Target, a peptidase M1 membrane alanine aminopeptidase domain-containing protein from Eubacteriales (possibly one domain of it): MAGGGYAGDGASLLDEADFTAHNLGDADKGGGAAEVMIHELVHQWWGLGNMFDTADPWSAEGLTCYTTYRIAKELYGEDYAREHYVNQWRAEVEDYYLNFYVRRPEYLEALPEAERLAISNSLSGMRRYSEMPLKILKAEELVGGEAAMDELLHGLFNRELDPMYPYLTYQEFLDACGLTEEDLTLD

Starting design, a 69-residue minibinder: GRESFIKIFRRHAEELLARARELVEEFLEEYGDDASPDERRELAERLADAIRDQAPAYRADYRDQENGR

Predicted structure:
Amino acid sequence: MAGGGYAGDGASLLDEADFTAHNLGDADKGGGAAEVMIHELVHQWWGLGNMFDTADPWSAEGLTCYTTYRIAKELYGEDYAREHYVNQWRAEVEDYYLNFYVRRPEYLEALPEAERLAISNSLSGMRRYSEMPLKILKAEELVGGEAAMDELLHGLFNRELDPMYPYLTYQEFLDACGLTEEDLTLD
Amino acid sequence: GRESFIKIFRRHAEELLARARELVEEFLEEYGDDASPDERRELAERLADAIRDQAPAYRADYRDQENGR
């Protein structure tokens, strides 16, 4: 199975995911492993089908989380998607900015390297998985709503690639939306 | 106009989840709660294959709509 390509990457994530058969039995009701499966399917669009220039917090995860939210909204309704995605993203962003090491980075820099890297990676994840999808949701509002964002993302996916740099960058996303980084600053 | 990418994704997500449910139900019928670690890993591998198998179909569906402009 893990011989390469998509299956190798997807298999690695699924192998580390603690899937129980019971989680997938609730697929019609949302939650759990069903939405992990959806998230990994979306990576076939963002990440594998369209490579990303990782410039933390920009990565494939922001658009993947946003797209998963949009699918969940279609499958399970607006209240579900708001509660399980948007509200969770907001809570995690709040936790990020209240984090001791975010507020006092000198103490993080003083830790042994292994511990410092583990904490830094965890903090970076909060931005990649929660802050960035919130910024993308804000971009959706600023460009005029879901249909407008869908058209912009459609164009980004189908853009002609620069053979010297075939990666989707945050600046390309901003340019497609007609926005600046400052426009997407969260409260 | 053409179908939005979210509706394309939704359709393929529904297909993937239906296939995943079949795999889980077959697994539970055969092993129940007594599955070994190797058997659980084999289920995870089958689920990953379902994701991999679904990806070409939704990319083709999407590209067909571009060519129908």

The site was mostly helical. Target residues M37, I38, L41, W45 and I71 formed its nonpolar middle, with the F19–L24 stretch to one side and D150, E151, H154, F157 and N158 to the other. The binder laid two helices across it. All structures here were computed rather than measured, so every effect on binding is a prediction.

Binding with D33→N and I51→K was predicted to worsen, and the complex could not be modelled reliably. Binder loop residue D33 had no steady contact, whereas I51, in helix 2, lay against target Y6, M37 and E40. Placing a charge beside the methionine was the likelier problem, although the replacements were not tested apart.

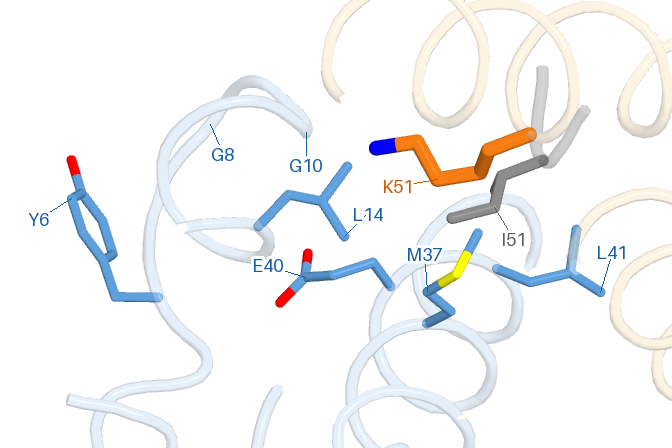
I51→K near target Y6, M37, E40 and L41, with the old side chain gray, the new one orange and target residues blue. Here and below, any dashes link polar atoms that lie close in one sampled model; a bond that most other predictions lack is treated as absent in the text.

The S4→K, A13→M variant's modelled engagement with the target faded, again with no dependable placement. Binder S4 had only grazed target D150, while A13, in helix 1, rested on target I38. Methionine may have needed more room than that spot offered.

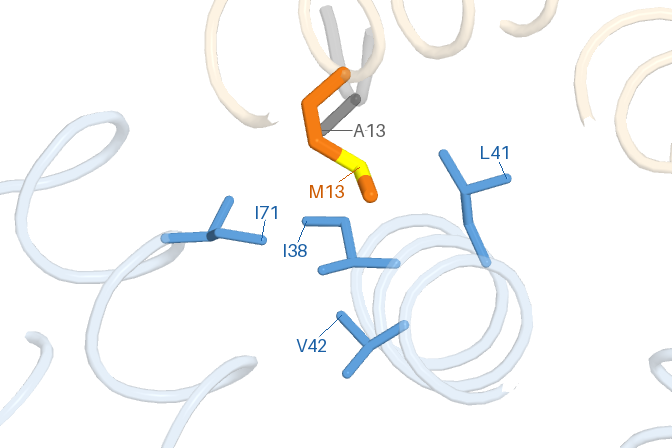
A13→M near target I38, L41, V42 and I71.

The next step, V24→Q, was predicted to bind more tightly than the parent. Valine in helix 1 had touched target L24. Glutamine kept that contact, reached target A21, and hydrogen-bonded to N23 and the backbone of T20. Its amide apparently suited this edge of the site, where polar groups lay within reach. Binder R21 also met target L24, while binder A48 and R59 lost contacts. This variant became the parent.

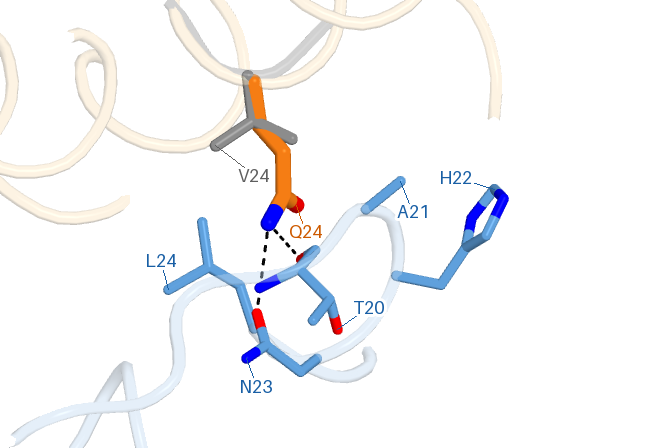
V24→Q near target T20, A21, N23 and L24.

Modelled binding worsened with R2→L. Near the binder's N-terminus, arginine had formed a salt bridge with target E151 and a hydrogen bond to H154. Leucine still leaned on H154 but could supply neither polar interaction, which plausibly explained the decline. Binder Y62 and E66 also lost their hydrogen bonds to target N158.

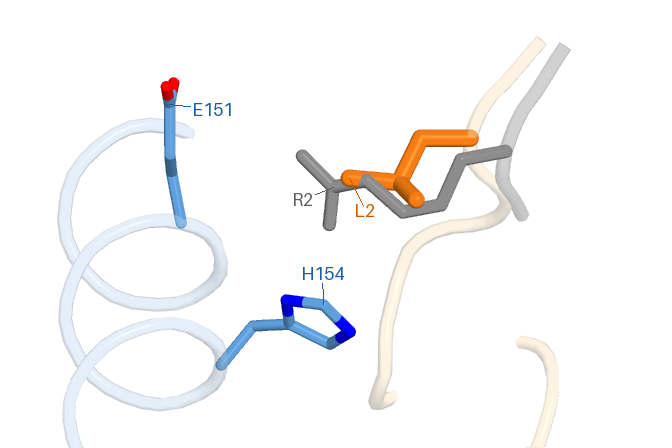
R2→L near target E151 and H154.

With F9→Y, L16→Q and Y58→R, predicted engagement fell sharply, and no trustworthy arrangement emerged. Binder F9 had sat against target W45, T67 and I71, L16 against M37 and L41, and Y58 against W45. Each replacement added polarity over the nonpolar middle, where shedding water could be costly, but none could be blamed alone.

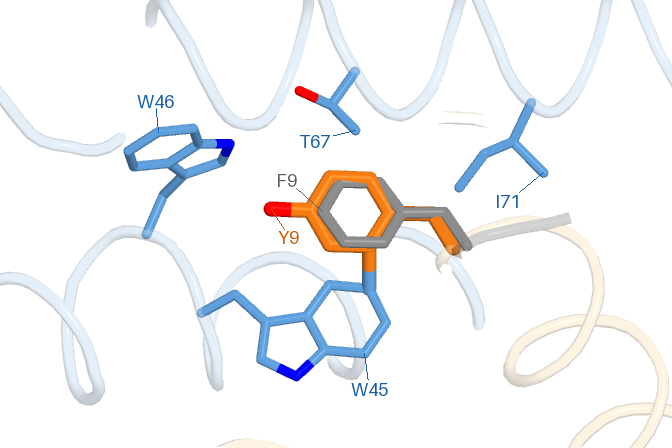
F9→Y near target W45, W46, T67 and I71.

Combining S4→Y, A13→Y and Q24→F left computed binding far looser than the parent's. Binder Y4 merely brushed target H154, Y13 spanned I38 and L75, and F24 lay against F19, T20 and L24 without glutamine's hydrogen bonds. The binder shifted, and its R2, F5 and I6 each lost an interaction. The added rings may have pushed it out of register.

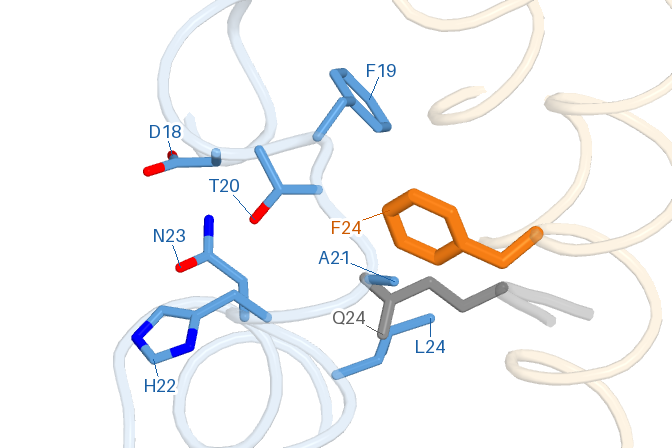
Q24→F near target F19, T20, N23 and L24.

Binding with Q24→H and L28→A was expected to weaken. Histidine retained contact with target A21 and L24 and hydrogen-bonded to the A21 backbone, but lost the bonds to T20 and N23. Alanine gave up leucine's light touch on target A21 and H22. The rigid ring may have fitted less well than a flexible amide, and a new salt bridge from binder R21 to target D28 did not rescue the pair.

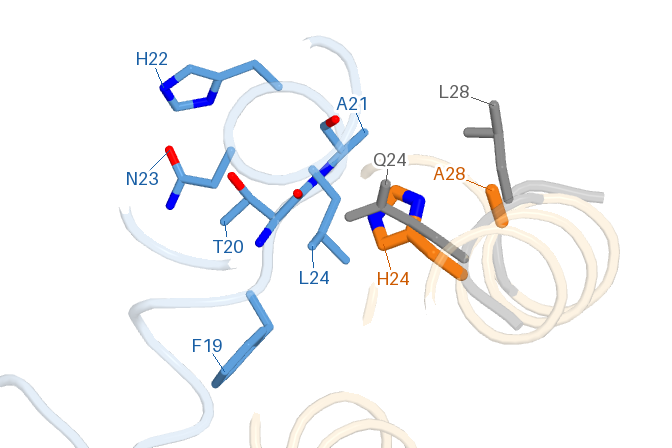
Q24→H and L28→A near target T20, A21, H22, N23 and L24.

The R10→A, A44→L variant's predicted engagement intensified. Alanine at binder position 10 still touched target E74 but surrendered arginine's salt bridge to it and the contact with L75. In helix 2, A44 had scarcely reached target L14, whereas leucine settled against D15, E16 and F19. That added packing may have driven the gain, though it was not isolated. Both replacements were carried forward.

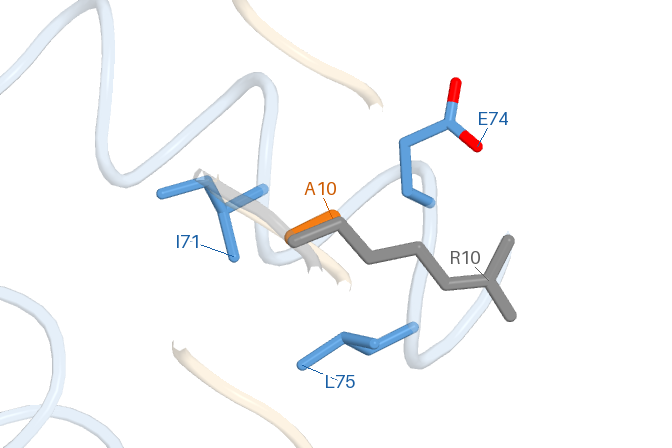
R10→A near target I71, E74 and L75.

Together, E25→S, L43→V and A55→D gave a variant modelled as much looser than the parent. Binder S25 lost a faint contact with target H22, while V43 sat more fully on F19 than leucine had. Binder A55 had nestled against target Q44, which aspartate hardly touched. A carboxylate without a partner in that close space was a plausible cause, and binder I51 also lost target M37.

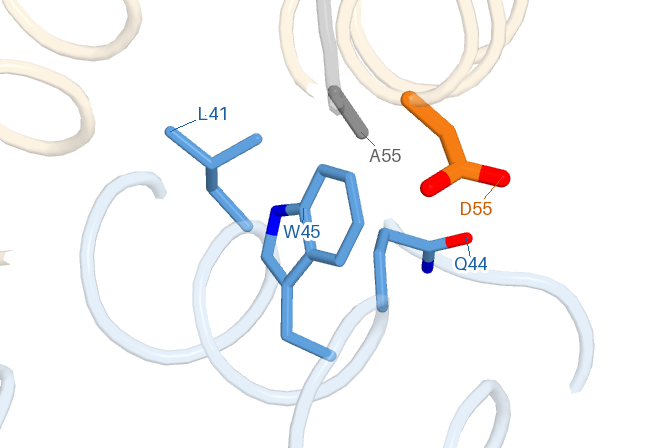
A55→D near target L41, Q44 and W45.

Predicted binding worsened greatly with I6→L, F9→D and L44→A. Binder L6 kept target R70 and traded D150 for I71. D9 hydrogen-bonded to target W45 but put a charge against that ring and I71, probably at a heavy desolvation cost. Restoring A44 undid the packing with target D15, E16 and F19, and binder R2 lost its salt bridge, so several losses overlapped.

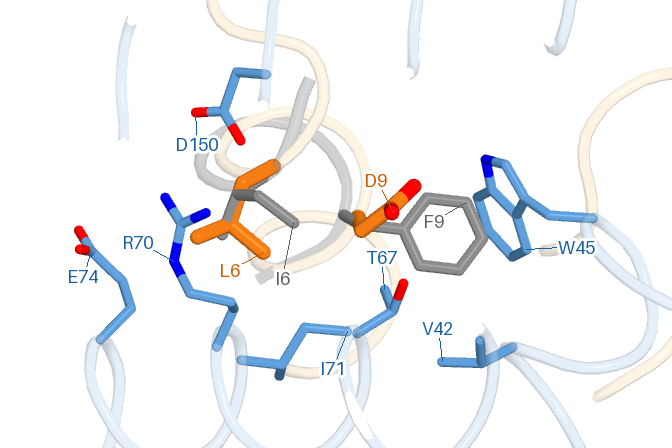
F9→D and I6→L near target W45, T67, R70, I71 and D150.

The R2→K, A10→I, F27→Y variant was expected to engage the target far more weakly. Lysine preserved the charge but lost the salt bridge to target E151 and the hydrogen bond to H154, suggesting that arginine's reach and geometry mattered. Binder I10 added target I71 to its contact with E74, while Y27 held T20 more lightly than phenylalanine had. Their separate effects remained unknown.

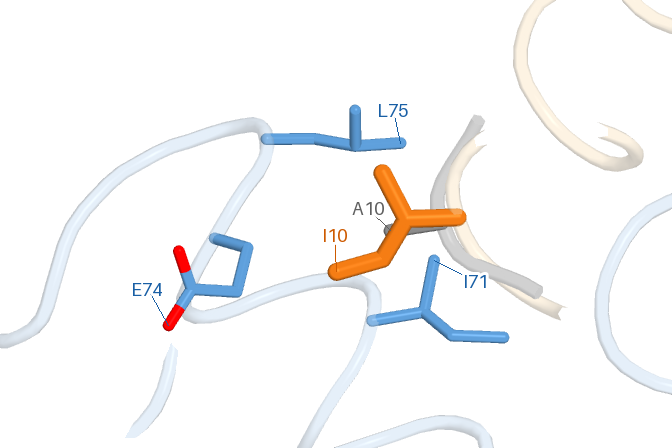
A10→I near target I71, E74 and L75.

Pairing Q24→L with I51→M loosened predicted binding relative to the parent. Leucine kept target A21 and L24 but could not reproduce glutamine's hydrogen bonds, in this parent to N23 and the backbones of F19 and A21. Methionine retained target L14, M37 and E40 but lost L41 and Q44. Either the missing amide or a poorer nonpolar fit could have been responsible.

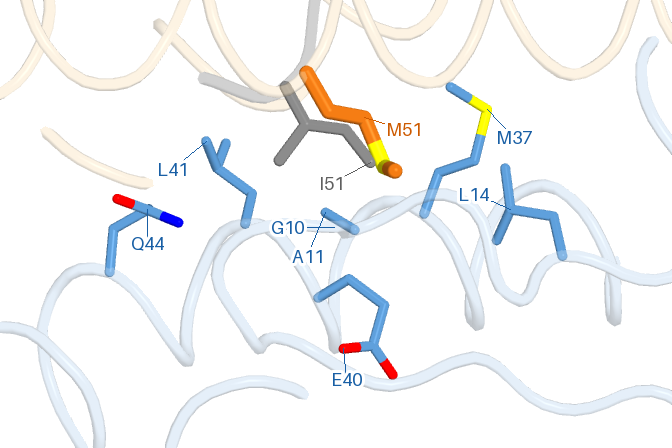
I51→M near target L14, M37, E40, L41 and Q44.

Binding with F9→L, D33→P and R59→F was predicted to improve. Binder L9 kept target I71 and gave up W45, and P33, like the aspartate, had no steady contact. In helix 2, R59 had only skimmed target G49, whereas phenylalanine lay against Q44, W45 and F157. Covering that aromatic patch was the most visible gain, though credit belonged to the set. All three entered the parent.

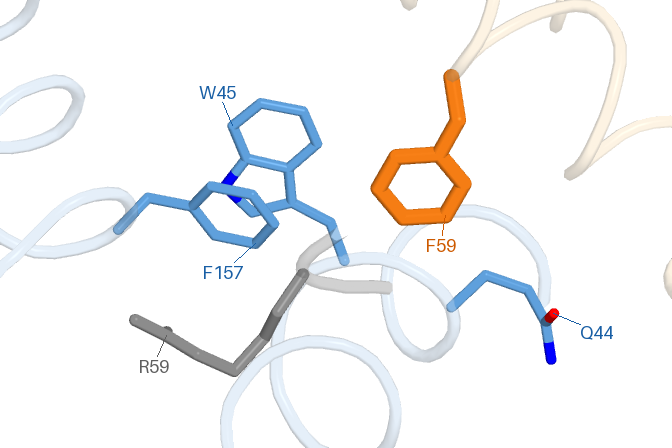
R59→F near target Q44, W45 and F157, with the old binder laid onto the new pose.

The Y62→H variant's modelled engagement remained about steady. Tyrosine in helix 2 had lain against target W45, H154 and F157 and hydrogen-bonded to H154 and N158, yet histidine made no lasting contact. Binder F5 picked up target H154 and F157, perhaps compensating, but the contacts did not fully explain the tolerance. The parent kept Y62.

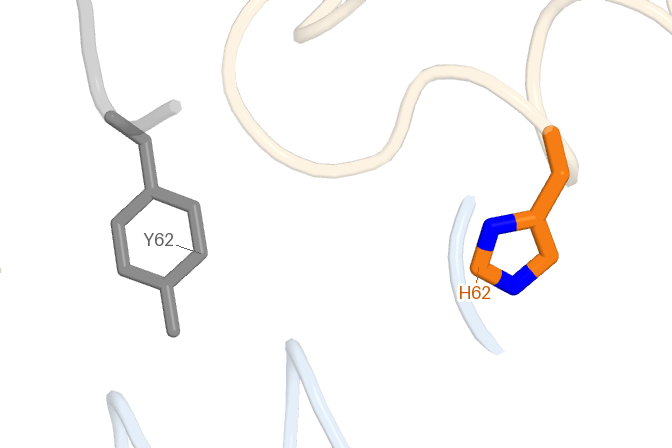
Y62→H, with the old binder laid onto the new pose and no target residue close enough to draw.

On its own, L16→F was predicted to be far looser than the parent. Leucine in helix 1 had fitted against target M37 and L41, while phenylalanine held only M37. Binder I51 also lost target E40, and S4 lost its packing against D150. The position seemed to need leucine's shape as well as its hydrophobicity.

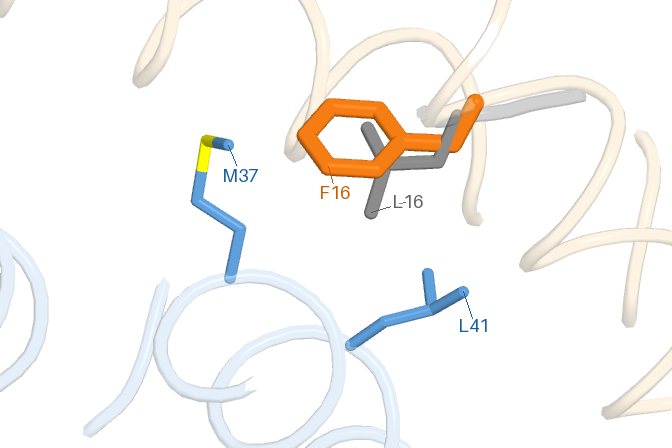
L16→F near target M37 and L41.

Computed binding dropped steeply with F5→W, E45→Y and R52→L. Binder F5 had sat among target W45, W46, D150 and L153. Tryptophan exchanged W46 for T67 and hydrogen-bonded to D150, but binder R2 lost target H154 and S4 lost its own bond to D150. The larger ring may have displaced the N-terminus. Binder positions 45 and 52 had little or no target contact before or after.

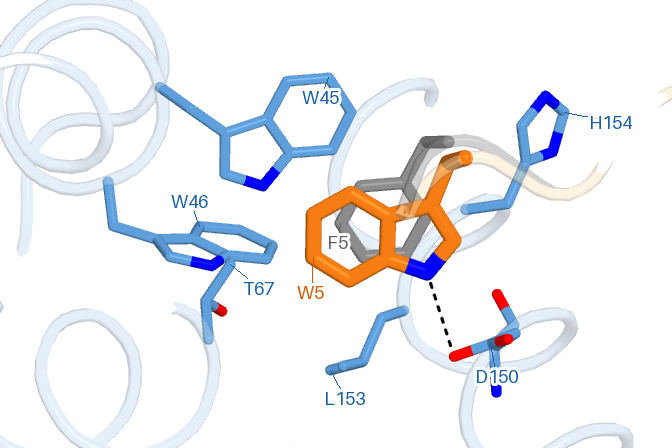
F5→W near target W45, W46, T67, D150 and L153.

With A48→S, I51→G and E66→D, expected engagement faded severely. Serine lost alanine's contact with target G10. Glycine left target M37 and E40 uncovered and only just reached L41, while binder D66 preserved the hydrogen bond to target H154. Removing isoleucine was the likeliest cause, since glycine both leaves a gap and tends to destabilize helices.

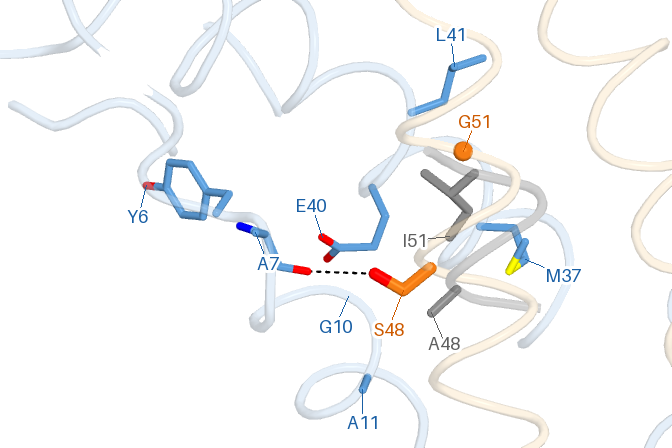
I51→G and A48→S near target G10, M37, E40 and L41.

The best design carried F9→L, R10→A, V24→Q, D33→P, A44→L and R59→F. Its interface was modelled with confidence, and it was predicted to bind far better than the start.

Final design: GRESFIKILARHAEELLARARELQEEFLEEYGPDASPDERRELLERLADAIRDQAPAYFADYRDQENGR

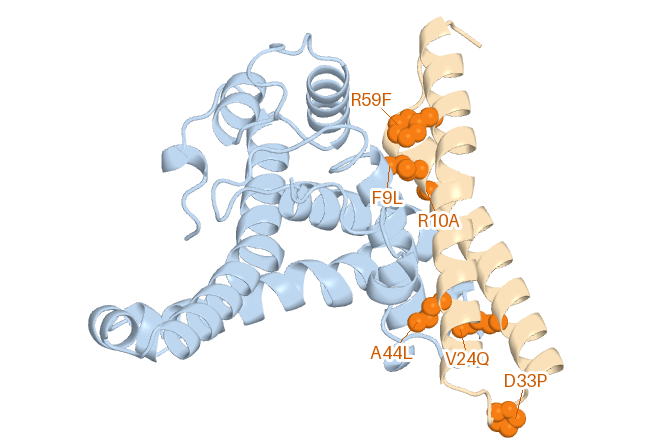
The whole final complex, with the target pale blue, the binder pale orange and side chains that differ from the start as orange spheres.

The predictions favored a closely fitted nonpolar center: binder L16 and I51 over target M37 and L41, small alanines at 13 and 55 against target I38 and Q44, phenylalanine or leucine at 9 against target I71, and F5 beside target W45 and L153. Binder L44 near target F19, and F59 on target W45 and F157, extended that surface, though each arrived with other replacements.

At the edges, they favored particular polar groups: binder R2 for target E151 and H154, and Q24 for target N23 and the nearby backbone, both supported by single replacements. The salt bridge from binder R10 and the contacts of Y62 appeared dispensable.

They disfavored an aromatic ring at binder position 16 and the loss of arginine at 2. On the weaker evidence of combined replacements, they also argued against added charge or polarity at 9, 16, 51, 55 and 58, extra bulk at 5 and 13, and methionine or glycine at 51.